# Fitting a minibinder to a glutaredoxin, swap by swap

The surface this binder covered was rich in rings: two tryptophans, a tyrosine and a pair of histidines, with charged side chains close by. It belonged to a glutaredoxin family protein from Actinomycetes, and the 94-residue starting design laid two helices across it.

Target sequence: MPAALPRIVLVGKPGCHLCEAARATVARVAADTGEEWVEHSILDDQQLHERYWERIPVLLVDGVQVDYWHVDEQRMRAALARGRRL

Starting binder: PSEEEKEEIYDLLKEIGDKMRARLRRAKSKRSRARIKRILEILIYMIDTLAEYLDPAELRRALERADSLSDEEILRMIEEIAREAERRKRAAAQ

The predicted pose of the binder on its target:
Amino acid sequence: MPAALPRIVLVGKPGCHLCEAARATVARVAADTGEEWVEHSILDDQQLHERYWERIPVLLVDGVQVDYWHVDEQRMRAALARGRRL
Amino acid sequence: PSEEEKEEIYDLLKEIGDKMRARLRRAKSKRSRARIKRILEILIYMIDTLAEYLDPAELRRALERADSLSDEEILRMIEEIAREAERRKRAAAQ
Repeated sequence: MPAALPRIVLVGKPGCHLCEAARATVARVAADTGEEWVEHSILDDQQLHERYWERIPVLLVDGVQVDYWHVDEQRMRAALARGRRL
Repeated sequence: PSEEEKEEIYDLLKEIGDKMRARLRRAKSKRSRARIKRILEILIYMIDTLAEYLDPAELRRALERADSLSDEEILRMIEEIAREAERRKRAAAQ
């Protein structure tokens, strides 16, 4: 069954302490809201590295950067709520 | 610090970071780029390790002055803020 693309994307890398904290927040909010999410590593994608290396972890919702370094749960929830209308 | 104070600290660090990233995009010399990258590294360290010991008033002052200071002056100011936060953290651990 084809899956819709996840609305939630976390860009980070392995061994990143801030990324682990962000991952925990993203996982919790995704579970609470019923949204799927995916994580990408800047080590695996040169374009992501060039764009985000100094900002990881970066949270995107519906392709828009919502937060970086520290992911604020309320800001993430607000972004998810806004996207549903469109 | 309260949850609201923590959120203010994170937002202030991100605003300073945004200004530094804008400077990095414009910086041409290797020395200037290295200083700006060092500032960004310290900001990340502050978020990761020192957030509970940072004073938002010091960060607000740094943000207000960032547009008028050189990269070197900003680096010294950010280093001093980090050193003071580390002292507070060490004192709390004793």

Nothing here was measured in a lab; every structure and every effect on binding was computed. Each mutant was built from the best design so far and compared with it.

## 1. Binder Asp48

The first mutant had valine in place of Asp48, a second-helix residue that hydrogen-bonded to target His17 and rested against both it and target Leu18. Computed binding went down sharply.

No reliable bound structure emerged. Valine's side chain cannot form hydrogen bonds, so losing that polar link was a plausible cause.

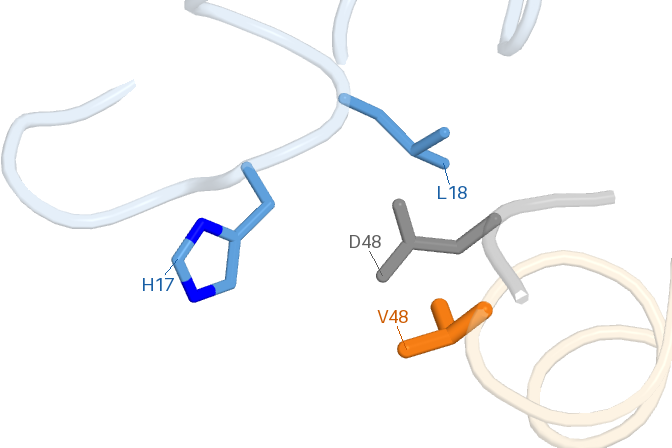
Valine (orange) in place of binder Asp48 (gray), beside target His17 and Leu18 (blue). Here and below, any dashes link polar atoms that lie close in one sampled model; the text follows the consensus of the predictions, so the two can differ.

## 2. Binder Leu13 and Asp18

On the first helix, methionine went in place of Leu13, which only grazed target Trp69, and glutamate in place of Asp18, which hydrogen-bonded to target Tyr68. The mutant was a poorer predicted binder.

Its position on the target was uncertain, leaving no contacts to explain the loss or assign it to either swap.

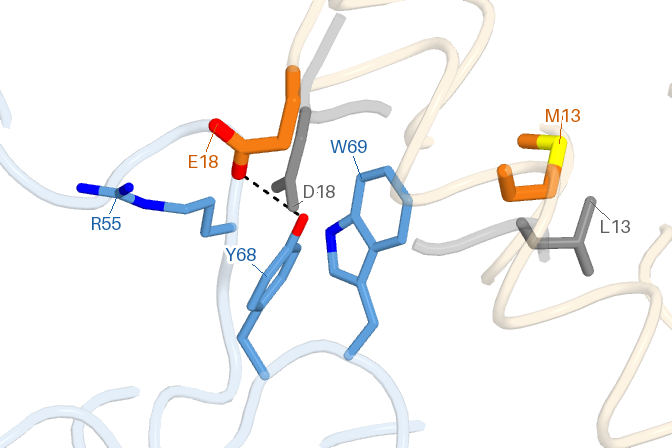
Glutamate in place of binder Asp18 and methionine in place of Leu13, near target Arg55, Tyr68 and Trp69.

## 3. Binder Leu13 and Lys37

This mutant put tryptophan in place of Leu13, at the fringe of target Trp69, and phenylalanine in place of Lys37, which leaned on target Trp53. It underperformed badly in silico.

The complex could not be modelled with confidence. Either new ring might have crowded the neighbouring target tryptophan.

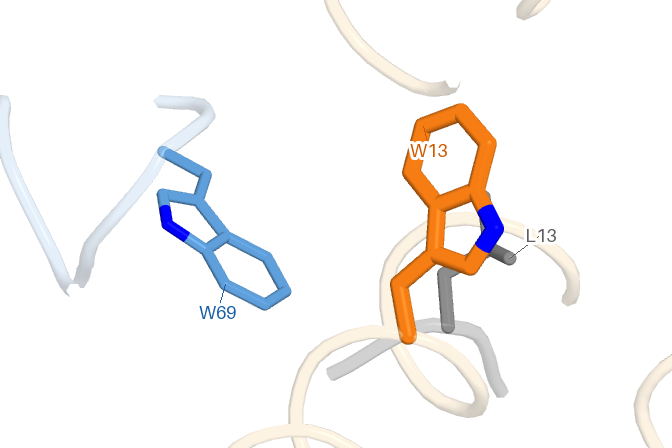
Tryptophan in place of binder Leu13, next to target Trp69.

## 4. Binder Tyr10, Glu41 and Ile44

Three swaps came together: phenylalanine in place of Tyr10, and arginine in place of both Glu41 and Ile44. Tyr10 had touched target His70 and Ile44 target Trp69, while Glu41 had no consistent partner. Computed binding went up, making this the best design so far.

Phe10 nestled against target Leu18, Trp69 and His70, and Arg41 lay against target Trp53. Arg44 contacted target Glu54 and Ile56 and hydrogen-bonded to their backbone, whose carbonyl oxygens are natural partners for arginine. Binder Arg21 and Lys37 gained salt bridges to target Glu54 and Glu50 respectively, while binder Asp11 lost one to target Arg75. The new packing and polar links probably outweighed the losses, though this mutant could not apportion the credit.

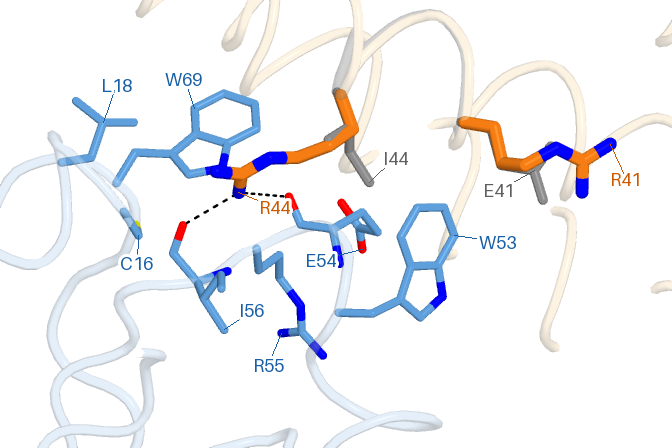
Arginine in place of binder Ile44 and Glu41 near target Trp53, Glu54, Ile56 and Trp69, with the old binder overlaid on the new pose.

## 5. Binder Lys14

Next came leucine in place of Lys14, which lay across target Tyr68 and Trp69 and hydrogen-bonded to the Tyr68 backbone. The mutant was expected to be a much weaker binder.

It had no dependable binding pose. Leucine can cover a ring, but it lacks lysine's reach and charged, hydrogen-bonding tip, which this site may have needed.

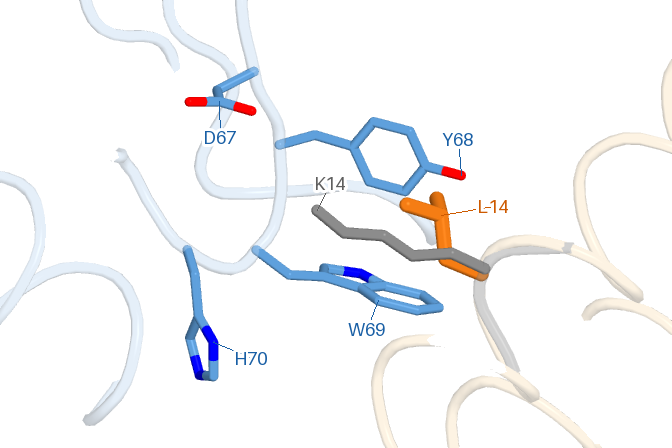
Leucine in place of binder Lys14, overlaid on the earlier pose beside target Asp67, Tyr68, Trp69 and His70.

## 6. Binder Phe10, Leu13 and Arg44

Leucine went in place of Phe10, asparagine in place of Leu13 and glutamate in place of Arg44. Phe10 and Leu13 both touched target Trp69, and Arg44 held the target backbone. Computed binding fell steeply.

The prediction gave no trustworthy contacts. Thinner nonpolar cover for Trp69 or the reversed charge at binder position 44 could have been responsible.

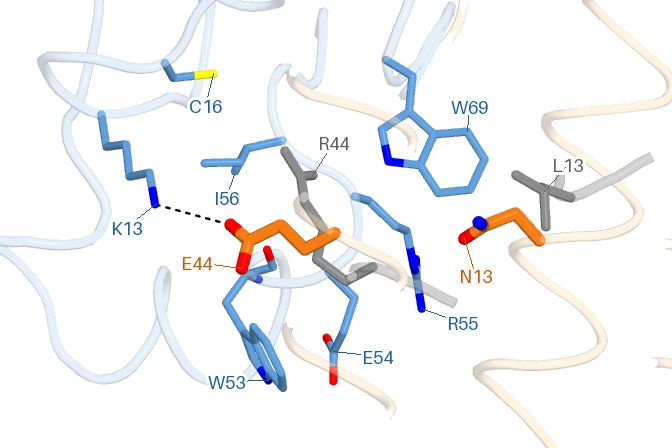
Glutamate in place of binder Arg44 and asparagine in place of Leu13, near target Glu54, Ile56 and Trp69.

## 7. Binder Arg44

A single swap put methionine in place of Arg44, the partner of target Glu54 and Ile56. It was expected to hurt binding.

Met44 settled on target Leu18 and Trp69 instead, without the backbone hydrogen bonds. Binder Leu13 and Lys14 lost their packing against Trp69, and binder Arg21 lost its salt bridge, although binder Asp11 regained its own. Nonpolar contact apparently could not replace arginine's polar anchoring.

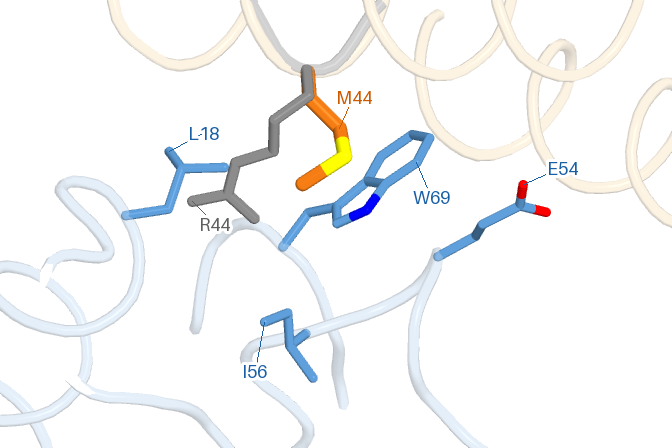
Methionine in place of binder Arg44 near target Leu18, Glu54, Ile56 and Trp69, with the old binder overlaid on the new pose.

## 8. Binder Lys14

This time asparagine stood in place of Lys14, the residue spanning target Tyr68 and Trp69. The result was a far poorer predicted binder.

No convincing complex appeared. Asparagine can donate hydrogen bonds, but was probably too short to both cover the rings and reach the target backbone.

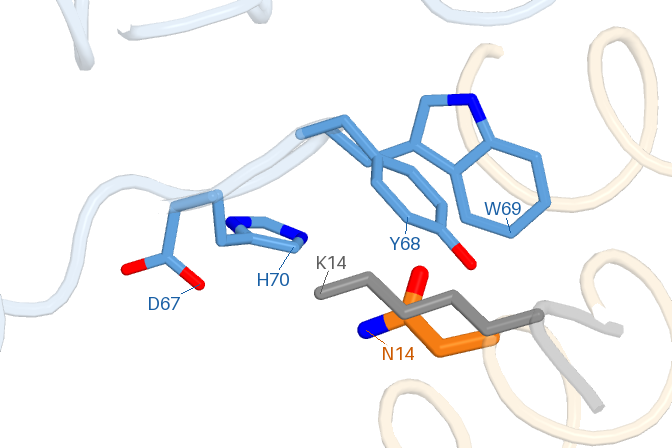
Asparagine in place of binder Lys14, beside target Asp67, Tyr68, Trp69 and His70.

## 9. Binder Asp18, Arg21 and Arg44

The swaps were glutamine in place of Asp18, glutamate in place of Arg21 and serine in place of Arg44. Asp18 and Arg21 had hydrogen-bonded to target Tyr68, and both arginines had engaged target Glu54. The mutant greatly underperformed in silico.

Its placement was unresolved. Glu21 might have repelled Glu54, and serine likely fell short of the target backbone, but the effects could not be separated.

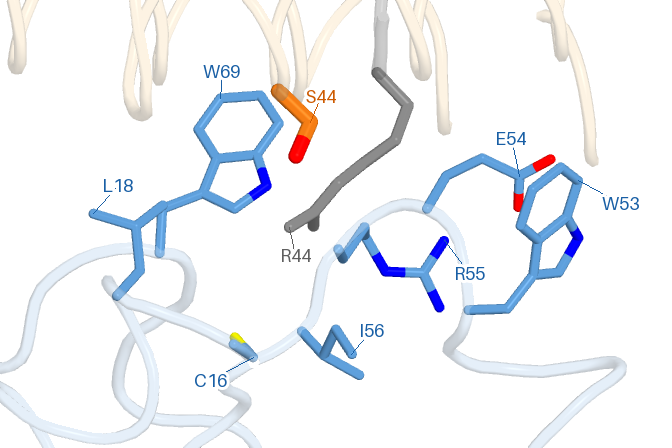
Serine in place of binder Arg44, near target Glu54, Ile56 and Trp69.

## 10. Binder Leu13 and Gly17

Valine went in place of Leu13, which touched target Trp69, and leucine in place of Gly17, which made no lasting contact. The mutant was expected to be a much stronger binder and became the best design so far.

Val13 kept the Trp69 contact, while Leu17 reached target Glu54, Arg55, Tyr68 and Trp69. Binder Arg21 gave up its hydrogen bond to Tyr68. Leucine plausibly filled space that glycine had left empty, and it also favors a helix more, though the smaller Val13 may have contributed.

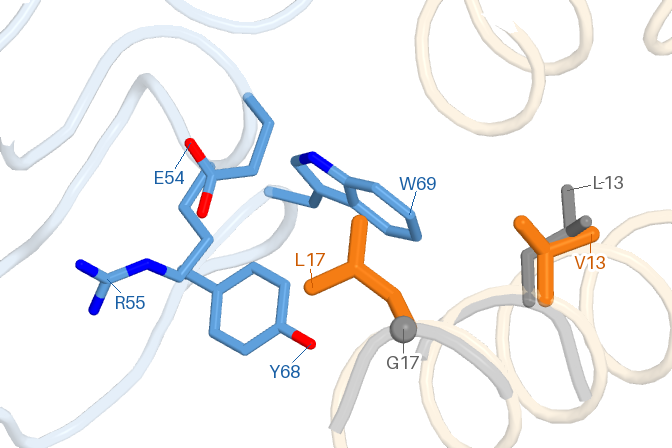
Leucine in place of binder Gly17 and valine in place of Leu13, near target Glu54, Arg55, Tyr68 and Trp69.

## 11. Binder Lys14 and Arg41

This mutant carried valine in place of Lys14, still on target Tyr68 and Trp69, and alanine in place of Arg41, on target Trp53. Computed binding dropped a long way.

The bound arrangement was too uncertain to read. Both swaps shortened side chains that had covered target rings, so either could have done the damage.

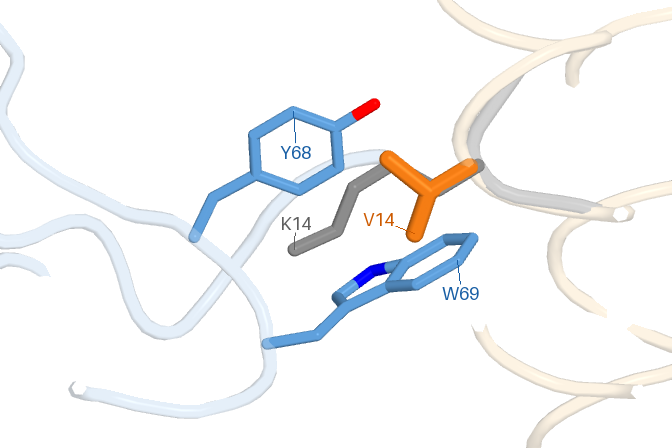
Valine in place of binder Lys14, overlaid on the earlier pose beside target Tyr68 and Trp69.

## 12. Binder Leu17

The sole swap was isoleucine in place of Leu17, which sat among target Glu54, Arg55, Tyr68 and Trp69. It was expected to hurt binding severely.

Ile17 retained Glu54 and Trp69 but missed Arg55 and Tyr68, and binder Arg21 also came away from Arg55. Since leucine and isoleucine are the same size, shape was the likely cause: isoleucine branches closer to the backbone.

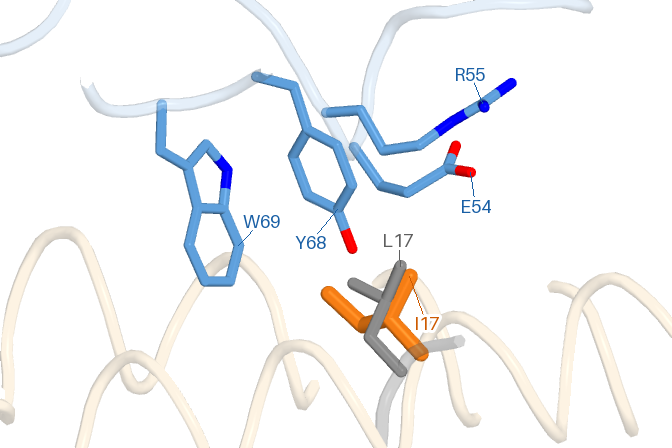
Isoleucine in place of binder Leu17, among target Glu54, Arg55, Tyr68 and Trp69.

## 13. Binder Leu17, Arg21 and Arg44

Arginine went in place of Leu17, leucine in place of Arg21 and isoleucine in place of Arg44. The old residues had all met target Glu54, through packing, a salt bridge and backbone hydrogen bonding respectively. This was a much poorer predicted binder.

It found no well-defined seat on the target. Putting a charge at a packing site while removing the neighbouring polar links probably mismatched the surface.

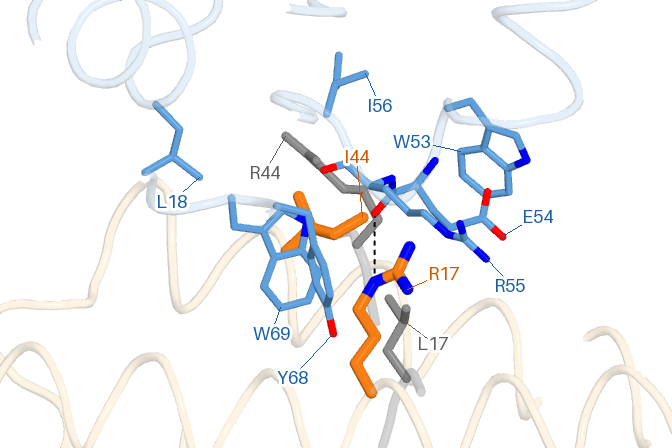
Arginine in place of binder Leu17 and isoleucine in place of Arg44, near target Glu54, Arg55, Ile56, Tyr68 and Trp69.

## 14. Binder Arg44

Glutamate in place of Arg44 now came alone, changing the side chain bonded to the backbone of target Glu54 and Ile56. Computed binding went down heavily.

No reliable pose was available. Charged glutamate cannot donate hydrogen bonds to carbonyls, and Glu54 may also have repelled it.

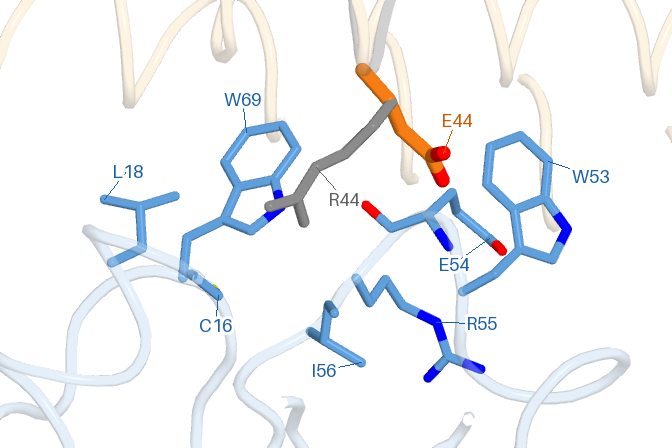
Glutamate in place of binder Arg44, overlaid on the earlier pose near target Glu54, Ile56 and Trp69.

## 15. Binder Arg44

Another mutant put tryptophan in place of Arg44, beside the same stretch of target backbone. It underperformed in silico.

Trp44 touched target Lys13, Cys16, Ile56 and Trp69 and kept a hydrogen bond to the Ile56 backbone, but made none to Glu54. Binder Lys14 also lost a backbone hydrogen bond with target Tyr68. The broad ring seemingly replaced only part of what arginine had supplied.

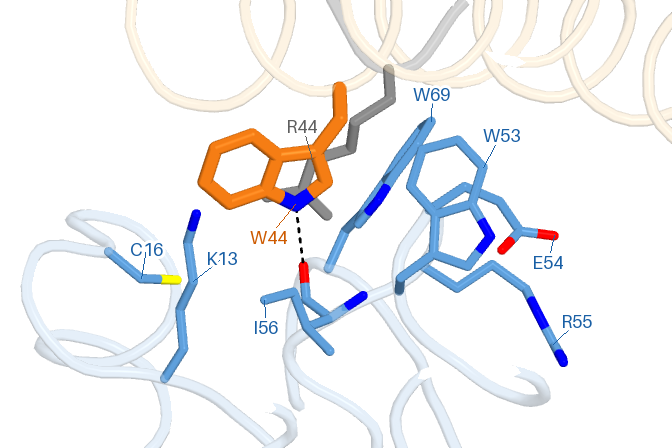
Tryptophan in place of binder Arg44, near target Lys13, Cys16, Glu54, Ile56 and Trp69.

## 16. Binder Asp18

Here glutamate went in place of Asp18, which touched and hydrogen-bonded to target Tyr68. The mutant outperformed the best design so far in silico, and the swap was kept.

Glu18 made the same kinds of contact, while binder Lys14 lost a backbone hydrogen bond with Tyr68 and binder Leu17 lost touch with target Arg55. The contacts therefore did not explain the gain. The same swap had appeared in mutant 2, suggesting that Met13 or the different surroundings accounted for that loss.

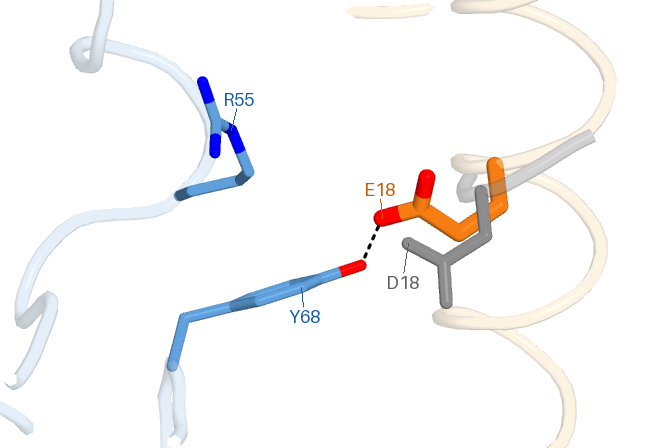
Glutamate in place of binder Asp18, beside target Arg55 and Tyr68.

## What this target wanted

The best design overall was mutant 16: PSEEEKEEIFDLVKEILEKMRARLRRAKSKRSRARIKRILRILRYMIDTLAEYLDPAELRRALERADSLSDEEILRMIEEIAREAERRKRAAAQ

It carried Phe10, Val13, Leu17, Glu18, Arg41 and Arg44. Its interface was confidently modelled, and it was expected to be a far stronger binder than the starting design.

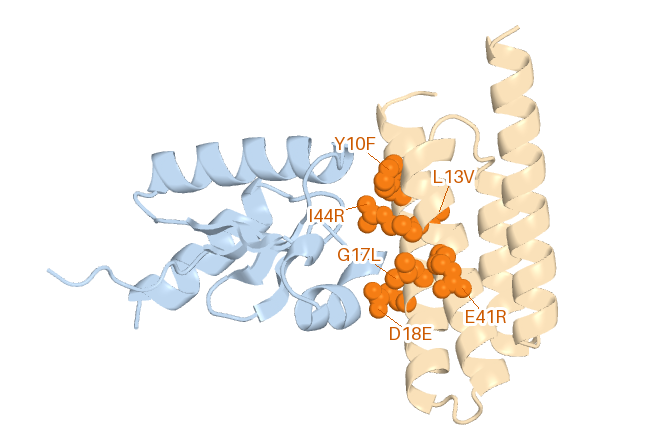
The final complex, with the target pale blue, the binder pale orange and side chains changed from the start as orange spheres.

The predictions favored nonpolar cover around target Trp69, supplied by binder Phe10, Val13, Leu17 and Ile47. Shape mattered at position 17, where leucine far outperformed isoleucine. Binder Leu40 and Arg41 covered target Trp53, though neither was tested alone.

Around that packing, the predictions favored long polar side chains on the binder: Lys14 for the backbone of target Tyr68, Glu18 to hydrogen-bond to the same tyrosine, Arg21 for a salt bridge to target Glu54, and Arg44 for the backbone of target Glu54 and Ile56. They disfavored shorter residues at binder position 14, acidic or hydrophobic replacements for Arg44 and, in the starting design, valine in place of Asp48.